Scientist: The target is lactoylglutathione lyase from Methanosarcina: MKVKYATIIVEDMDESIKFYTEVMGLEIDSQHNPQPGATITLLKGEGDAMIELIKNTENETGLFSVGMDVEDINTTVKELKSKGARITMEPIPITVGTLAFLEDPNGVKIALIQHH

The starting design is a 63-residue minibinder: GNEAEDIILENAIAFLLDRFEKRGGTPESREKFRKAVVAFSDGFTNPSLSLNEQFDKILDSIQ

This is the structural model for those sequences.
Amino acid sequence: MKVKYATIIVEDMDESIKFYTEVMGLEIDSQHNPQPGATITLLKGEGDAMIELIKNTENETGLFSVGMDVEDINTTVKELKSKGARITMEPIPITVGTLAFLEDPNGVKIALIQHH
Amino acid sequence: GNEAEDIILENAIAFLLDRFEKRGGTPESREKFRKAVVAFSDGFTNPSLSLNEQFDKILDSIQ
């Protein structure tokens, strides 16, 4: 499987963007306001994986999720279960592919996506 | 298409499911909610509603 993103809930978007761009040397990929009260910034470095920053009023700051691309989600979920992983959502079709969720030992959400 | 829209969609689903899980419920109600979230997911990238408002709307749809 391939690590595609890490999602961080931030308290101050401008301060966080400044850190990742000026200190860490990442670039802004895109910025979004997908819903009222939500601001999202995607940041990229040299690789394909992104940092997603989310400012909203309702969640604690810190690491929220890690996204993974998989080639065969049904086989992958079977293997993870056999190793003792707690699957929080079984593979379900969505518009862009098939999505599943699990949780790591720390409560971090893990998204598994098989793209069409 | 774009990779950004996919990431936003996946995390919107994750937020809604996490919020419902924190409320508790039966296995049946959790499965109903998951299916409803997926059915609503086409609107997550350009909604007029906040995620909290979408949560309440989805919750009402399964009750």

Where do they meet?

Colleague: The binder's first helix lies across the target's strands, meeting Tyr5, Ile40, Phe64 and Phe101, among others. Its second helix sits by the target's Met89, Ile92 and Ile94, and a binder loop approaches the target loop carrying Pro34 and Gln35. Every structure and binding verdict here comes from computation, with nothing measured. We compare each design with the template, meaning the best design so far.

Scientist: Is the Leu51Asp variant predicted to hold onto the target as well as the starting design?

Colleague: Yes, and even better, so it becomes the template. Leucine in this binder loop only grazes the target's Gln35, whereas the aspartate residue hydrogen-bonds to it. A polar residue plausibly suits a spot where leucine has little to pack against.

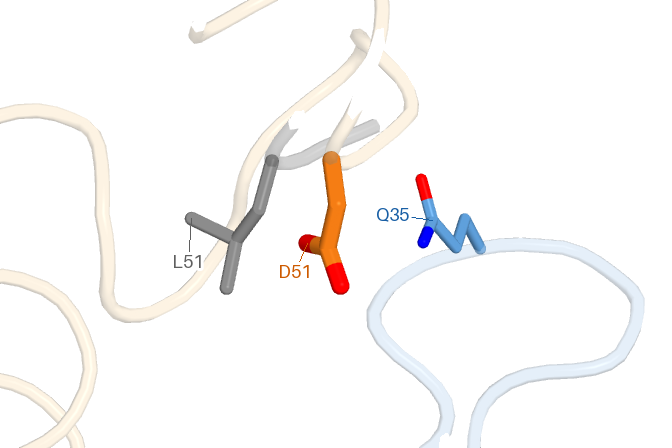
Leu51Asp beside the target's Gln35, with the old side chain gray, the new one orange and target residues blue. Each close-up shows one of several predicted models, with close polar atoms joined by dashes; the text goes by what most predictions agree on, which may be fewer bonds.

Scientist: Is Asp42Glu an upgrade?

Colleague: Yes, a predicted upgrade, and it is carried forward. Yet this second-helix position trades a hydrogen bond to the target's Thr95 for a faint touch. The binder's Glu3 picks up packing on the target's Met50, but the contacts don't really explain the gain.

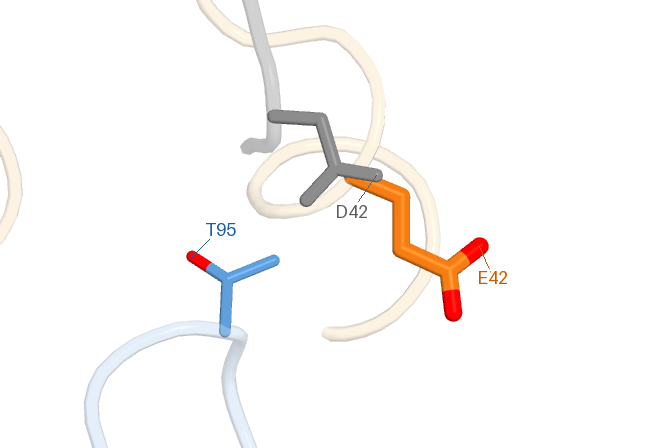
Asp42Glu with the target's Thr95.

Scientist: Does Val37Leu retain, exceed or fall short of the template's predicted binding?

Colleague: It falls short. Valine in the second helix packs on the target's Ile92, and leucine reaches Met89 as well. However, the binder's Ile13 loses the target's Ile94, and its Glu21 loses a salt bridge to Lys109. The extra bulk may disturb how the first helix sits.

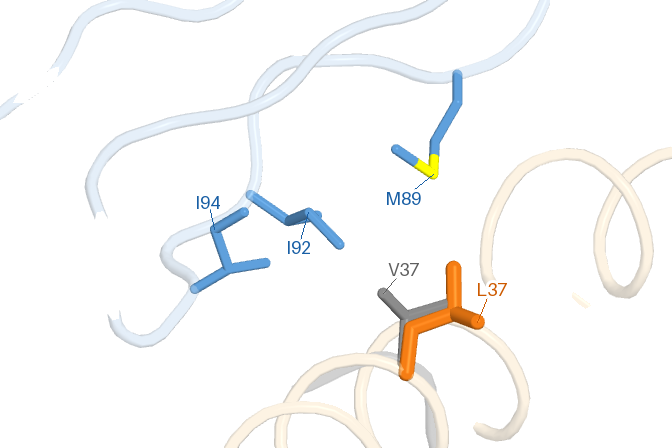
Val37Leu with the target's Met89, Ile92 and Ile94.

Scientist: Is Arg34Lys predicted to bind less well than the template?

Colleague: No, comparable binding is predicted, and the template keeps arginine. Both side chains pack on the target's Ile92 from the second helix. Each has a long, positively tipped chain, so lysine can apparently do the same job.

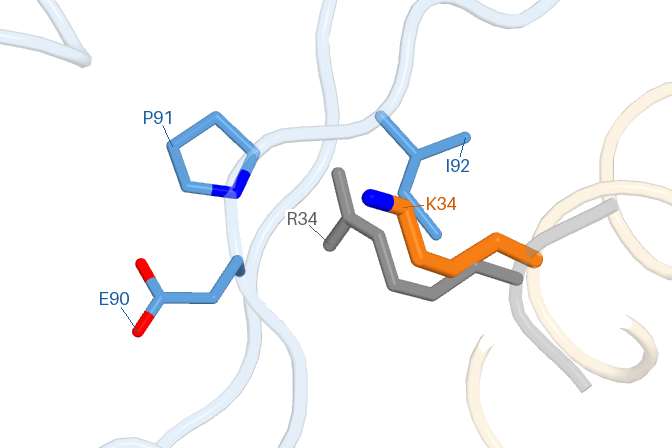
Arg34Lys with the target's Glu90, Pro91 and Ile92.

Scientist: Suppose I claim that Ala14Val and the template are predicted to bind about equally. True or false?

Colleague: False; the variant is predicted to bind worse. Alanine in the first helix nestles against the target's Phe64 and Phe101. Valine keeps both and adds Lys109, but the binder's Glu3, Ala4 and Ile7 lose packing. A branched side chain probably props the helix away from the surface.

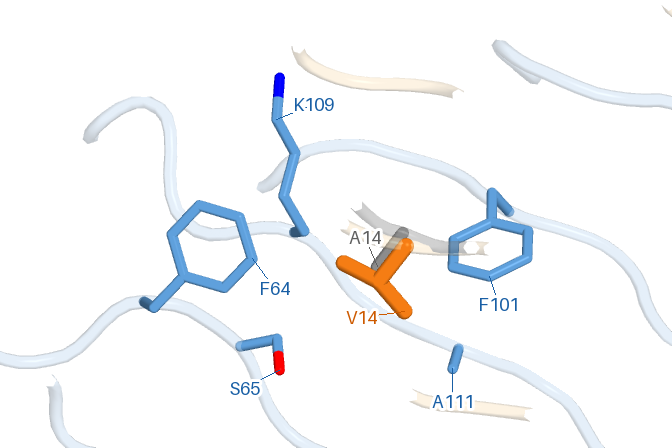
Ala14Val among the target's Phe64, Ser65, Phe101, Lys109 and Ala111.

Scientist: Is Phe15Asn + Asp51Leu still expected to hold on as well as the template?

Colleague: No, it is modelled to hold on less well. The first helix's Phe15 packs on the target's Ile9, Ile54, Asn59 and Phe64, while asparagine merely brushes Asn56 and Phe64. Binder residue 51 keeps its backbone hydrogen bond to Gln35 either way. Losing the ring looks costly, but leucine at 51 already fared worse than aspartate, so both may contribute.

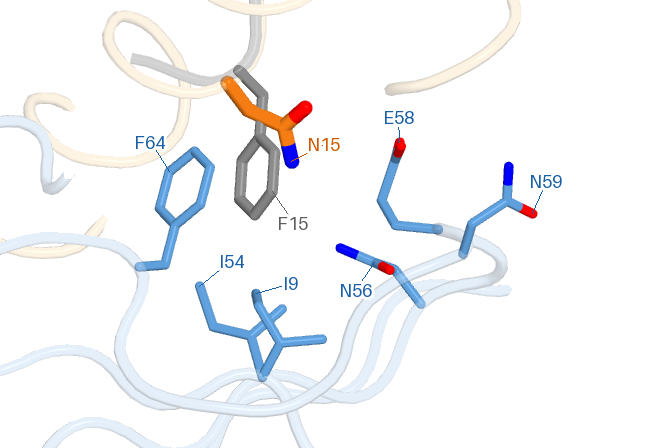
Phe15Asn with the target's Ile9, Ile54, Asn56, Asn59 and Phe64.

Scientist: Would Phe15Tyr + Asp18Ala count as an upgrade?

Colleague: No, a large predicted downgrade. Tyrosine leaves phenylalanine's largely hydrophobic patch and lies against the target's Glu58, perhaps because its hydroxyl is hard to bury. Alanine, a turn further along the helix, gives up the salt bridge to the target's Lys109, and the binder's Glu21 loses its bridge there too. The two substitutions' effects can't be separated.

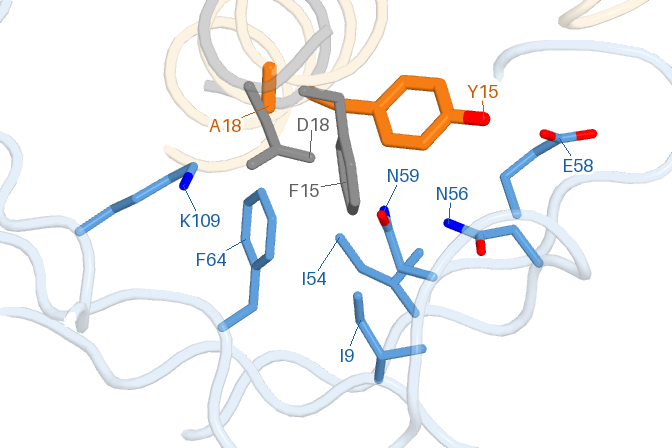
Phe15Tyr + Asp18Ala with the target's Ile9, Ile54, Glu58, Phe64 and Lys109.

Scientist: Does Val37Tyr + Asp51Asn match, exceed or fall short of the template?

Colleague: Its predicted binding falls far short. Tyrosine loses valine's packing on the target's Ile92 and only skims Ile94, which the binder's Ser41 no longer packs against. Asparagine keeps the backbone hydrogen bond to the target's Gln35 and also packs on it. Given the leucine result, I suspect crowding at 37, though this pair doesn't isolate it.

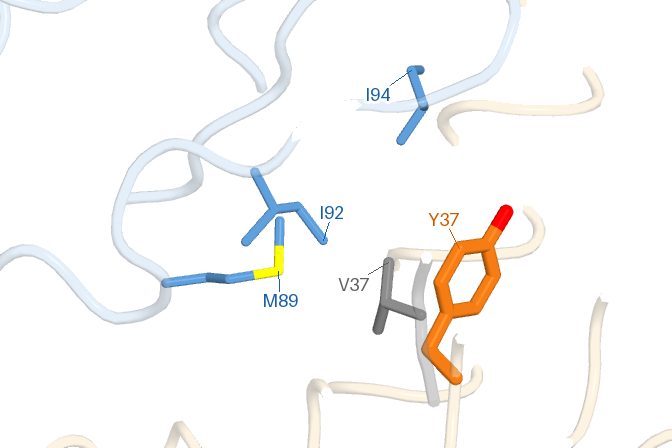
Val37Tyr with the target's Met89, Ile92 and Ile94.

Scientist: Is weaker binding expected from Ser50Phe + Gln54Glu?

Colleague: No, better binding is expected, and both substitutions enter the template. Serine in the binder's loop hardly reaches the target's Gln35, whereas phenylalanine packs on Pro34, Ile40 and Ile54. Binder residue 54, in the third helix, makes no lasting target contact in either form. Covering that hydrophobic patch is the likelier explanation, but neither substitution is tested alone.

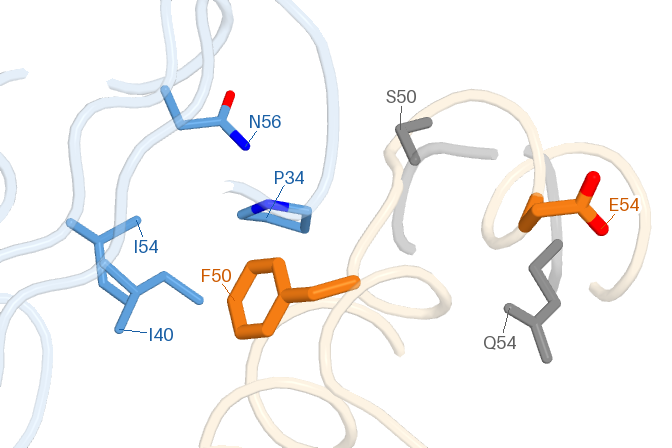
Ser50Phe + Gln54Glu, with the old binder laid onto the new pose, near the target's Pro34, Ile40, Ile54 and Asn56.

Scientist: True or false: Asn11Arg is modelled to bind about as well as this template?

Colleague: False; its computed binding is worse. From the first helix, asparagine hydrogen-bonds to the target's Thr7, Glu52 and Ser65. Arginine replaces that network with a salt bridge to Glu52 and some packing, while the binder's Ala14 loses the target's Phe64. This polar spot seems to reward a compact fit more than an opposite charge.

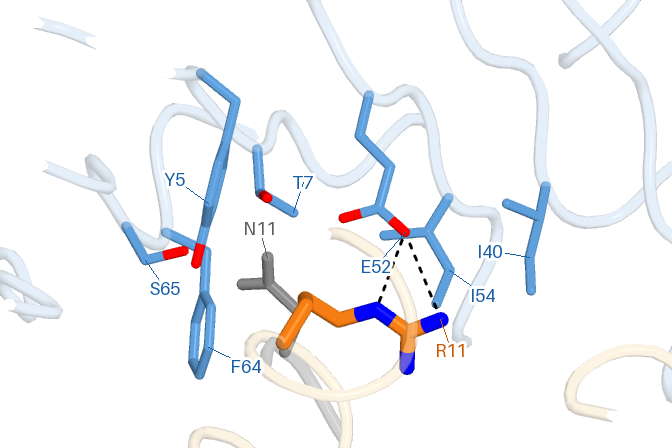
Asn11Arg with the target's Thr7, Glu52, Ile54 and Ser65.

Scientist: With Asp18His, is the binder expected to keep its grip?

Colleague: Yes, it is predicted to hold on just as well, and aspartate stays. Histidine still packs on the target's Phe64 and Lys109 but lacks the salt bridge to Lys109. That bridge therefore looks dispensable, at least when the packing remains.

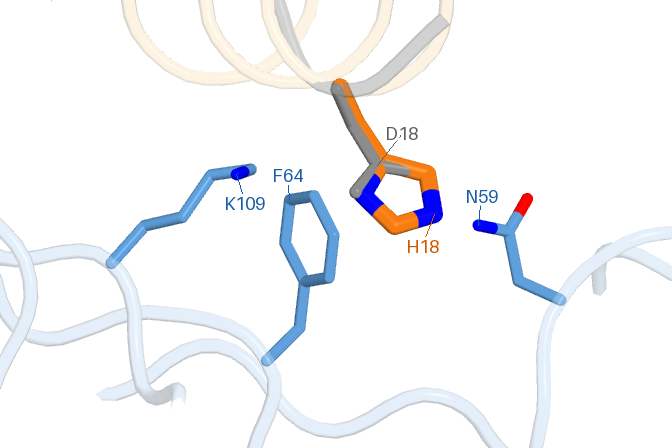
Asp18His with the target's Asn59, Phe64 and Lys109.

Scientist: Is Leu9Ala an upgrade?

Colleague: No, the prediction is a steep downgrade. Leucine in the first helix rests on the target's Val96, and alanine makes no stable contact. The binder's Ile13 also loses the target's Ile94. Leucine's hydrophobic bulk probably helps seat the helix against this edge of the site.

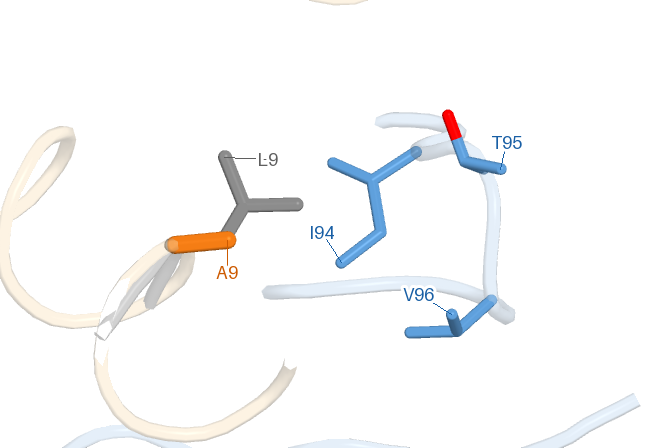
Leu9Ala with the target's Ile94, Thr95 and Val96.

Scientist: Where does Phe33Ile land: level with the template, above it or below?

Colleague: Below it in predicted binding. The second helix's Phe33 has only slight contact with the target's Met89, and isoleucine has nothing steady. The binder's Ile13 and Val37 also lose packing on Met89 and Ile92, respectively, so the ring may work by bracing its neighbours.

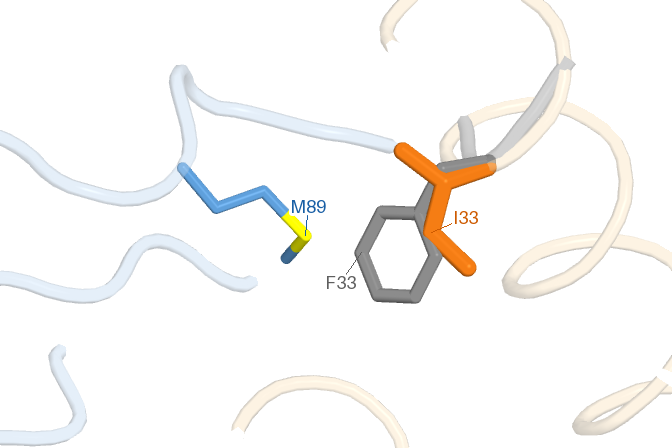
Phe33Ile with the target's Met89.

Scientist: Would Ala14Glu + Phe50Tyr be predicted to bind less well?

Colleague: Yes, much weaker binding is expected. Glutamate adds a hydrogen bond to the target's Ser65 and contact with Lys109, but puts a charge against Phe64 and Phe101, where even valine fared poorly. Tyrosine loses the target's Pro34 and only grazes Ile40 and Ile54. Either substitution could account for the drop.

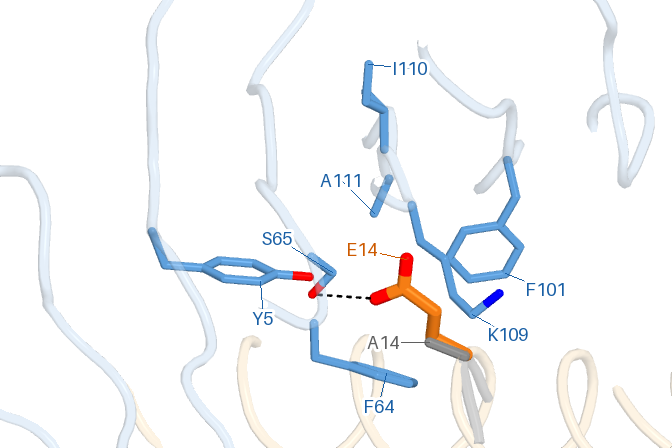
Ala14Glu with the target's Phe64, Ser65, Phe101 and Lys109.

Scientist: I claim that Ile8Glu + Arg34His has about the same computed binding as the template. Is that true?

Colleague: No, it is predicted to bind worse. The first helix's Ile8 packs on the target's His32, Ile40 and Leu42; glutamate keeps only His32, as one might expect of a charge beside greasy residues. Histidine packs on the target's Glu90 and Ile92 but lacks the hydrogen bonds that arginine makes in this template to the Glu90 and Pro91 backbone. Both losses may matter.

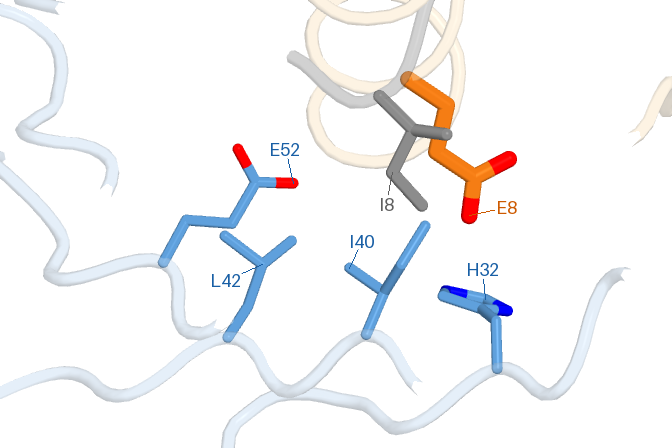
Ile8Glu with the target's His32, Ile40, Leu42 and Glu52.

Scientist: Is Phe15Ile + Arg34Gly predicted to hold onto the target as well as before?

Colleague: No, the modelled hold is weaker. Isoleucine is hydrophobic, yet of phenylalanine's target partners it keeps only Phe64, suggesting that shape matters too. Glycine forfeits arginine's hydrogen bonds to the target backbone, scarcely meets Ile92 and tends to loosen helices. Their shares of the loss are unknown.

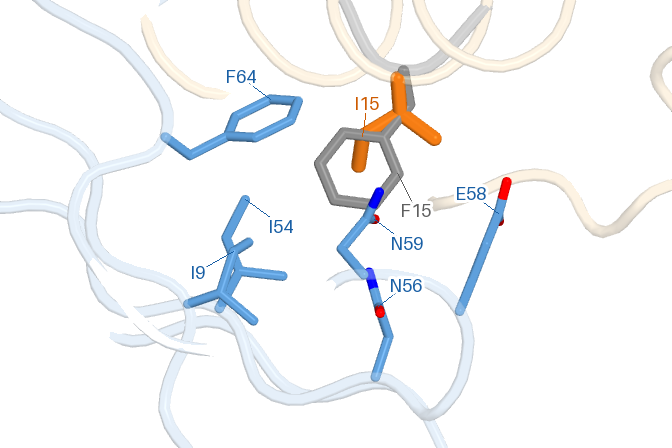
Phe15Ile with the target's Ile9, Ile54, Asn56, Asn59 and Phe64.

Scientist: Is Ile7Val + Glu10Gln an upgrade?

Colleague: No, more of a predicted sidegrade, so the template stands. Both sit early in the first helix. Valine keeps the target's Tyr5, Leu42 and Glu52 while dropping Lys4 and Met50. Glutamine loses the salt bridge to the target's Lys4 but preserves the hydrogen bond to Tyr5 and gains packing on Leu99. The surviving contacts appear sufficient, though the substitutions could offset each other.

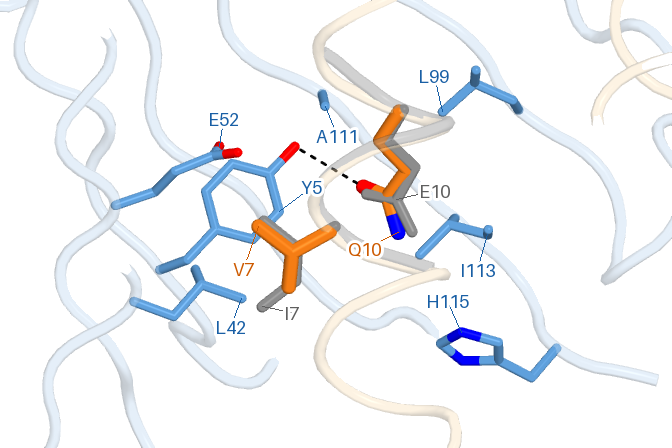
Ile7Val + Glu10Gln with the target's Tyr5, Leu42, Glu52, Leu99 and Ile113.

Scientist: Does Ser41Leu retain, exceed or fall short of the template's modelled binding?

Colleague: It falls far short in the prediction. Serine in the second helix packs on the target's Ile94, while leucine only brushes Ile92, Pro93 and Ile94. The binder's Ala4 and Ile8 also lose the target's Leu42. There is probably too little room for leucine without shifting the binder.

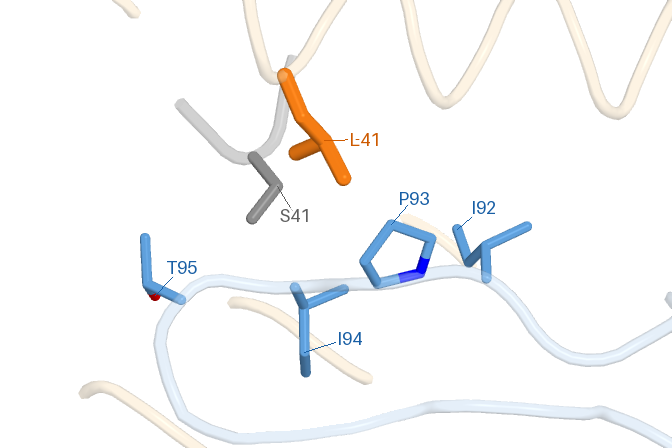
Ser41Leu with the target's Ile92, Pro93, Ile94 and Thr95.

Scientist: Which design comes out best overall?

Colleague: The one carrying Asp42Glu + Ser50Phe + Leu51Asp + Gln54Glu. It is predicted to bind far better than the start, with a confidently modelled interface. Its sequence is: GNEAEDIILENAIAFLLDRFEKRGGTPESREKFRKAVVAFSEGFTNPSLFDNEEFDKILDSIQ

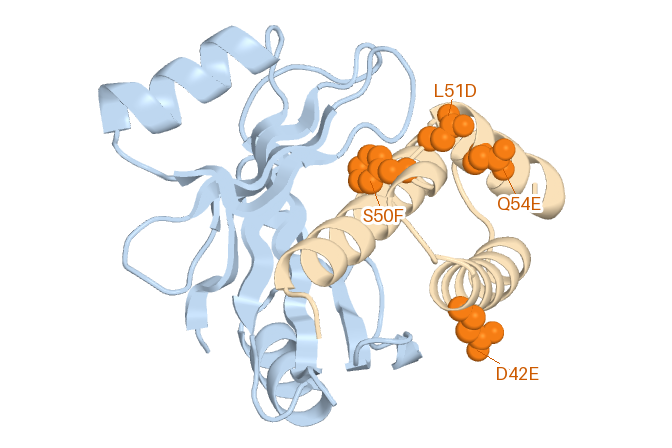
The final complex, with the target pale blue, the binder pale orange and side chains that differ from the start as orange spheres.

Scientist: So what does this target want from a binder?

Colleague: The predictions favor a closely seated first helix. It needs Leu9 against the target's Val96, Asn11 bonding to Thr7, Glu52 and Ser65, and little Ala14 against Phe64 and Phe101. Paired substitutions also suggest keeping the binder's Ile8 on the target's Ile40 and Leu42, and its Phe15 on Ile9, Ile54 and Phe64.

In the second helix, they favor compact Val37 and Ser41 beside the target's Ile92 and Ile94, a supporting Phe33, and arginine or lysine at 34. Glu42 is preferred for unclear reasons. In the binder's loop, they favor Asp51 by the target's Gln35 and probably Phe50 over Pro34, Ile40 and Ile54.

The salt bridges from binder positions 10 and 18 look negotiable. The predictions argue against enlarging binder residues 11, 14, 37 or 41 and against shrinking Leu9. More tentatively, avoid charges or hydroxyls on the side chains that cover the target's hydrophobic patches.